Side-chain replacements in a minibinder against a NUDIX domain

The binder covered a largely loop-built surface on a NUDIX domain-containing protein from a Candidatus Moranbacteria bacterium. One of its strands lay along a target loop of polar and aromatic residues, while a helix rested against a phenylalanine in a second loop. All structures and binding changes described here were computed, and none was measured experimentally.

Target sequence: MGIHLPTTILASYLILKKDDKVLFAKRQNTGYFDGQWGLPAGHVEAGESMVEALFREVKEEIGITLDPKQVQLKHIIHRKSEFDGAERIDGFFEGDQWMGELENLEPHKCGKLEWFPREALPQEIIPYIQETLEKIEENVFYREEGW

Starting binder, 94 residues: QKPLVVRYFEKDGEEYVEIAGMRFMAKYKDDDTLEVKIAMDQYYPPAKAILKYLEAGNYELENMPDDFVLDAIEVRDDPDEPGGEKILLIFKKR

Each mutant was made from, and compared with, the best design up to that point, called the template.

1. The binder was modified through K27Y and E81N, and its predicted affinity fell. Lys27, on a strand, had hydrogen-bonded to the target's Asn29, and Glu81, in a loop, had formed a salt bridge with the target's Lys109. Neither new residue kept a steady contact, and the binder's Met22 also left the target's Phe83. Losing these interactions together may explain the decline, and the template was retained.

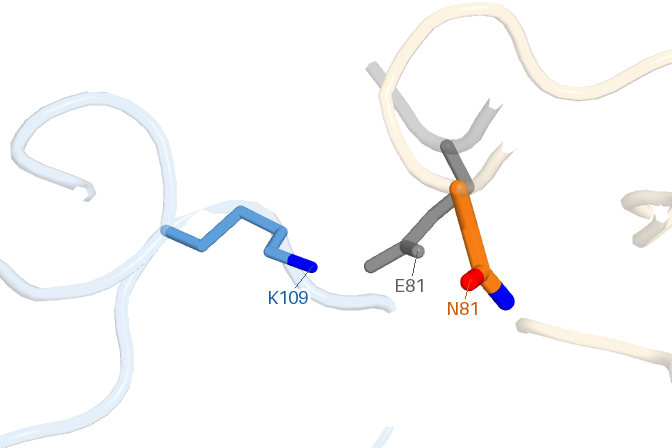
E81N beside the target's Lys109, with the old side chain gray, the new one orange and target residues blue. In every panel, a dashed line is a polar contact in that particular model; the discussion ignores those that don't recur across predictions.

2. The mutant carrying Q1E and P46Y was predicted to bind about as strongly as the template. Position 1 made no steady contact before or after. In the helix, Tyr46 kept proline's contacts with the target's Phe83 and Asp84, reached Tyr32, and added hydrogen bonds involving Gly31 and Asp84. The binder's Met22 again lost Phe83, perhaps offsetting these additions. Neither replacement was kept.

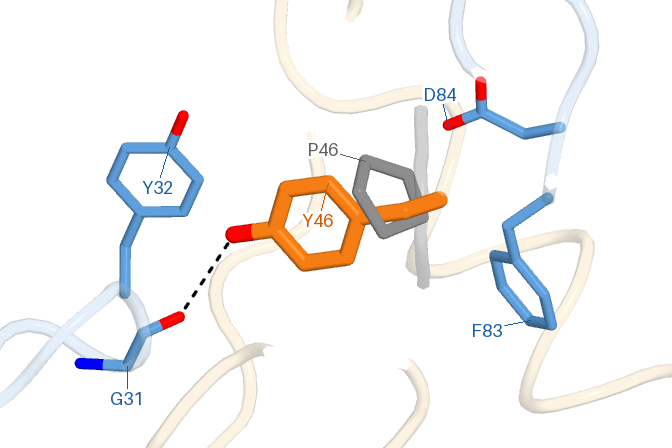
P46Y with the target's Gly31, Tyr32, Phe83 and Asp84.

3. F24H and A39L together weakened predicted binding and were discarded. Both original strand residues had lain against the target's Gly31, with Phe24 also touching Tyr32 and Ala39 forming a backbone hydrogen bond to the glycine. The mutant could not be placed reliably on the target. A more polar ring or a bulkier neighbor may have disturbed this close approach.

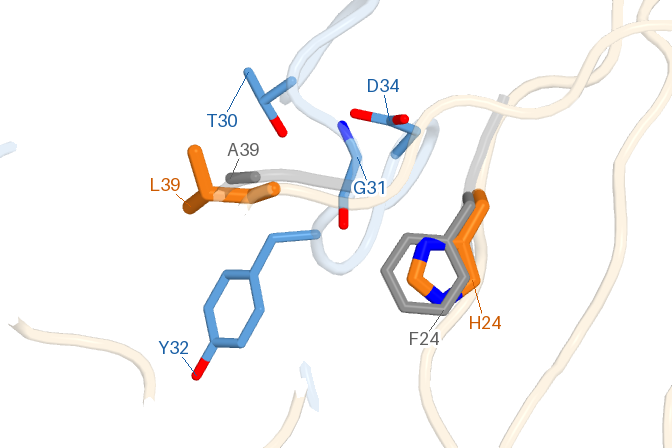
A39L and F24H with the target's Thr30, Gly31, Tyr32 and Asp34.

4. Once F24Y, M25F, Y44K and P46Y were introduced, the binder became weaker by prediction. The original residues had spanned the interface, from Met25 against the target's Gln28, Asn29 and Asp34 to Pro46 against its Phe83 and Asp84. No dependable complex emerged, so the template stood. P46Y had been tolerated in mutant 2, which cast more suspicion on the other three.

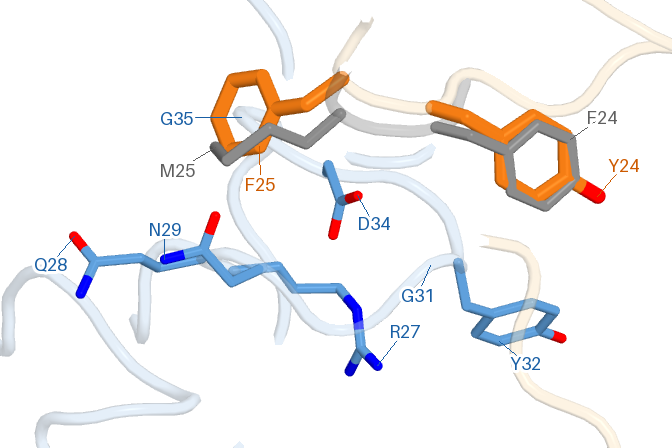
M25F and F24Y with the target's Arg27, Gln28, Asn29, Gly31, Tyr32, Asp34 and Gly35.

5. Here A20E and M25W raised predicted binding. Glu20, in a loop, touched the target's Phe83 as alanine had. Trp25 preserved methionine's packing against the target's Gln28, Asn29 and Asp34, along with the backbone hydrogen bond to Asp34. The broad indole may have covered this patch more fully, though the unchanged partners left the gain unexplained. This mutant became the template.

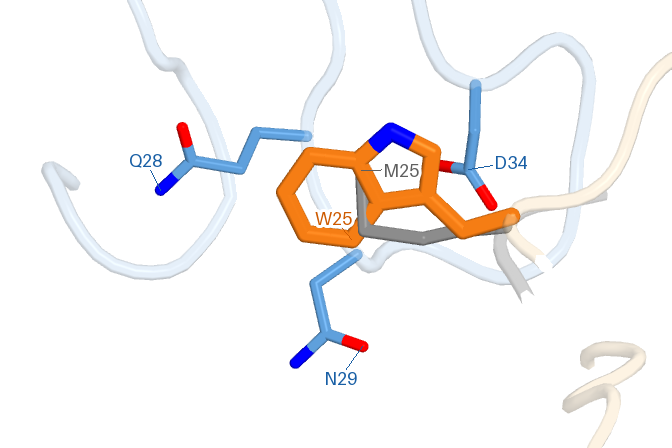
M25W against the target's Gln28, Asn29 and Asp34.

6. In predicted binding, the Y16E and F24D mutant fell far below the template and was dropped. Tyr16, on a strand, had packed against the target's Gly35, and Phe24 against its Gly31 and Tyr32. The mutant's position was uncertain. Exchanging two rings for carboxylates probably removed packing surface and brought negative charge near the target's Asp34.

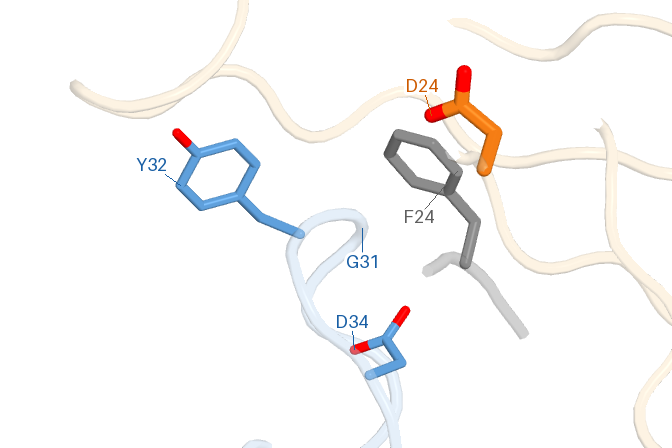
F24D, laid onto the template's pose, with the target's Gly31, Tyr32 and Asp34.

7. With W25F and Y44K, the binder's computed affinity declined. Phe25 touched the same three target residues as tryptophan but lost the backbone hydrogen bond to Asp34. Lys44, in the loop before the helix, still packed on the target's Tyr32 but placed a positive charge near its Arg27. Either the lost bond or charge repulsion could have been responsible, and both replacements were set aside.

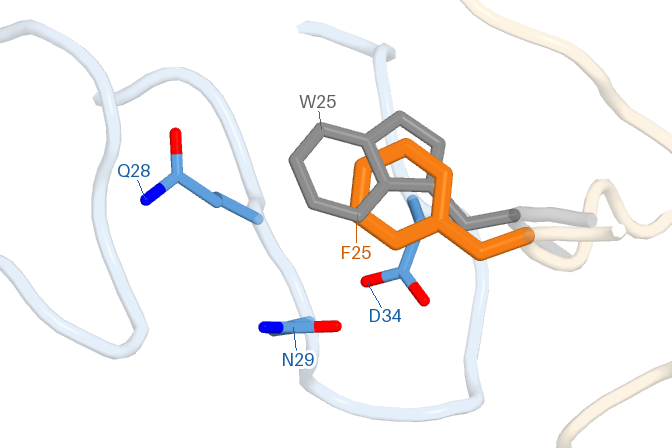
W25F against the target's Gln28, Asn29 and Asp34.

8. The mutant combining L4A, F24W, I50V and E81D was expected to bind far more weakly than the template. Leu4 on the first strand and Ile50 in the helix had both packed on the target's Phe83. Shortening them may have loosened that contact, while tryptophan may have crowded the target's Gly31 and aspartate shortened the reach to its Lys109. Without a credible modelled complex these remained conjectures, and the template was unchanged.

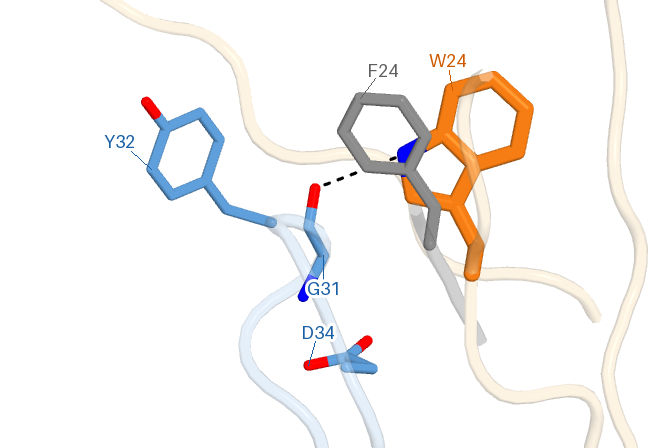
F24W with the target's Gly31, Tyr32 and Asp34.

9. R23W and K37R had little effect on predicted binding and were not adopted. Trp23 kept the backbone hydrogen bonds to the target's Phe33 and Asp34, trading arginine's salt bridge with Glu124 for wider packing and a backbone hydrogen bond to Gln36. Arg37 only grazed the target's Asn29, to whose backbone lysine had hydrogen-bonded. Gains and losses apparently balanced.

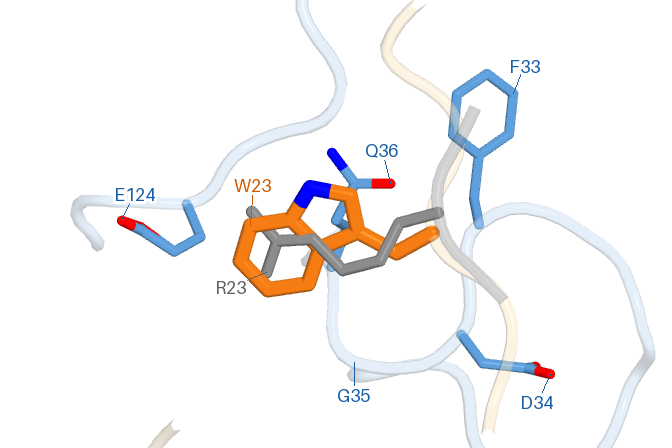
R23W with the target's Phe33, Asp34, Gly35, Gln36 and Glu124.

10. After M22I and E81N were introduced, the binder was predicted to be tighter, and it became the template. Methionine had touched the target's Tyr32 and Phe83, whereas Ile22 packed on Tyr32 and Phe33. Its branched side chain may have suited both the strand and these rings. Asn81 again gave up the salt bridge with the target's Lys109, suggesting that the bridge was dispensable.

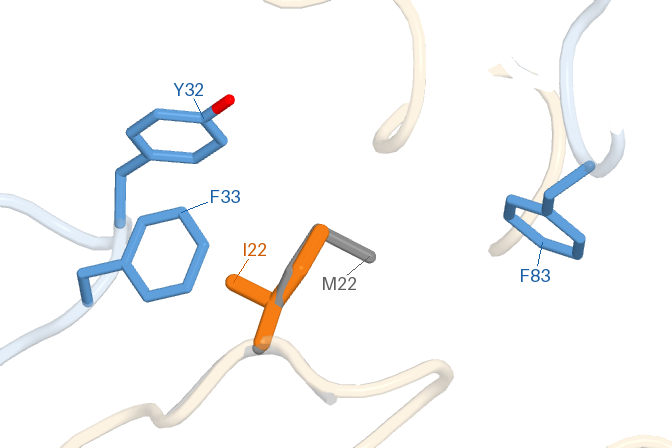
M22I with the target's Tyr32, Phe33 and Phe83.

11. Here F24I, M40Q, P46R and V75I increased computed affinity, and all were carried forward. Ile24 still packed on the target's Gly31. Arg46 touched the target's Tyr32 and Phe83 and hydrogen-bonded through its backbone to Asp84, plausibly using the amide hydrogen that proline lacks. Gln40 merely brushed the target's Lys109, Ile75 made no steady contact, and the binder's Ala39 lost its backbone bond to Gly31. No single replacement could be credited.

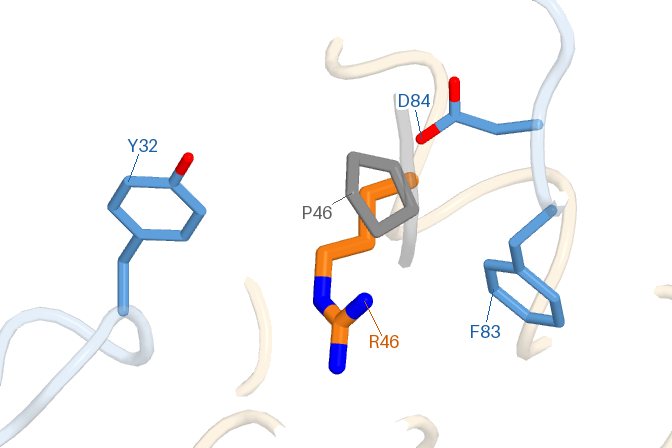
P46R with the target's Tyr32, Phe83 and Asp84.

12. The predicted binding of the R23L, I24L, R46S and D80E mutant was far poorer than the template's, and no trustworthy pose was found. The replacements removed the arginine paired with the target's Glu124, reshaped the side chain on its Gly31, shortened the one on its Tyr32 and Phe83, and lengthened the one on its His108. The disturbances may have accumulated, and none was kept.

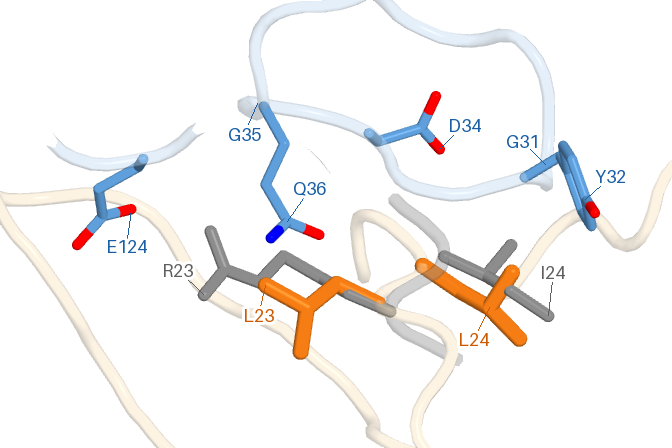
R23L and I24L with the target's Gly31, Tyr32, Asp34, Gly35, Gln36 and Glu124.

13. Through Y44E and E85K, the binder's predicted affinity rose. Tyr44 had made only glancing contact with the target's His43, whereas Glu44 formed a salt bridge with its Arg88. Position 85 had no steady contact in either form. The new charge pair was the likelier cause, consistent with the weaker predictions for both Lys44 mutants. This design became the template.

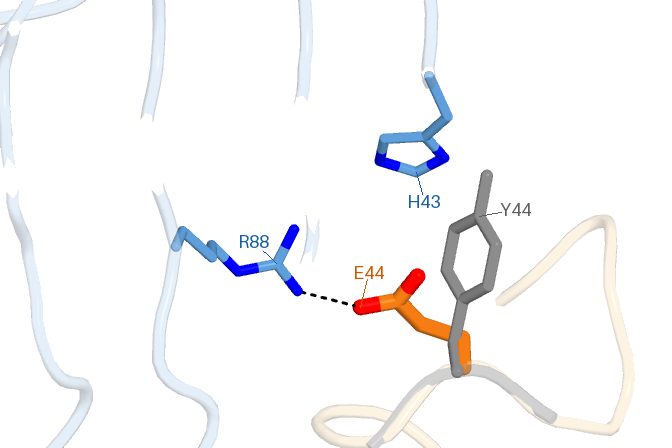
Y44E with the target's His43 and Arg88.

14. The mutant bearing E20Y and A49K was modelled as binding far more weakly than the template, which was retained. Tyr20 still touched the target's Phe83. In the helix, however, Ala49 had packed on Phe83 and Asp84, and Lys49 scarcely reached the phenylalanine. The binder's Tyr53 also lost Phe83, and its Pro45 lost the target's Ile9, suggesting that added bulk had unseated the helix.

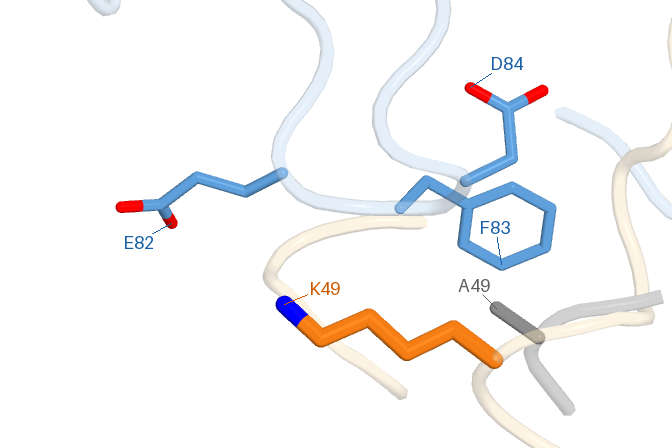
A49K with the target's Glu82, Phe83 and Asp84.

15. A39S and N81E left predicted binding essentially level and were not kept. Ser39, like alanine, only skimmed the target's Thr30. Glu81 restored the salt bridge with the target's Lys109 and hydrogen-bonded to its His108, while the binder's Gln40 lost a contact with Thr30. As mutant 10 had suggested, the bridge seemed to contribute little.

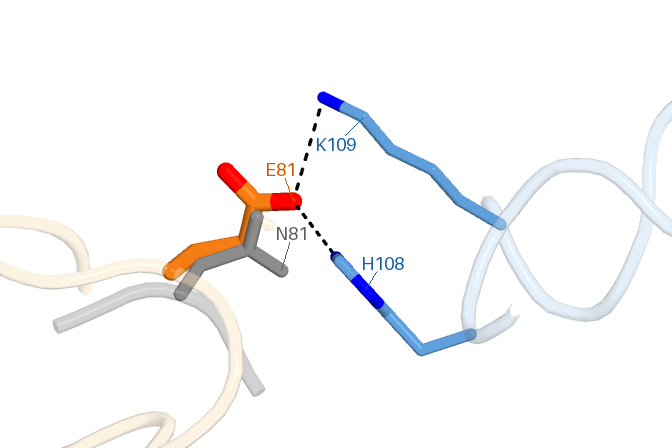
N81E with the target's His108 and Lys109.

The best design was mutant 13, which carried A20E, M22I, F24I, M25W, M40Q, Y44E, P46R, V75I, E81N and E85K. Its interface was modelled with confidence, and its predicted binding far exceeded that of the starting binder.

Final binder: QKPLVVRYFEKDGEEYVEIEGIRIWAKYKDDDTLEVKIAQDQYEPRAKAILKYLEAGNYELENMPDDFVLDAIEIRDDPDNPGGKKILLIFKKR

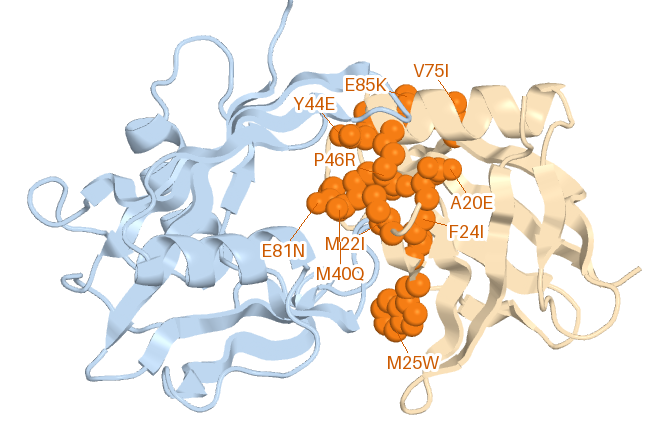
The final complex, with the target pale blue, the binder pale orange and side chains differing from the start as orange spheres.

The predictions favored a binder that engaged two target loops. Along the target's Gln28 to Asp34, they favored isoleucine at binder positions 22 and 24, tryptophan at 25, and backbone pairing through position 23, where either arginine or tryptophan served. Around the target's Phe83, they favored close packing by the binder's Leu4, Ala49, Ile50 and Tyr53, with Pro45 on the target's Ile9 and Arg46 bonded through its backbone to Asp84. An acidic residue at binder position 44 suited the target's Arg88, whereas pairing with its Lys109 appeared optional.

The predictions disfavored designs with lysine at binder position 44 or 49, phenylalanine at 25, or shortened side chains at 4 and 50. Position 24 called for particular care, since every mutant with histidine, tyrosine, aspartate, tryptophan or leucine there was predicted to bind more weakly. Because every replacement was made alongside others, these preferences remained inferences.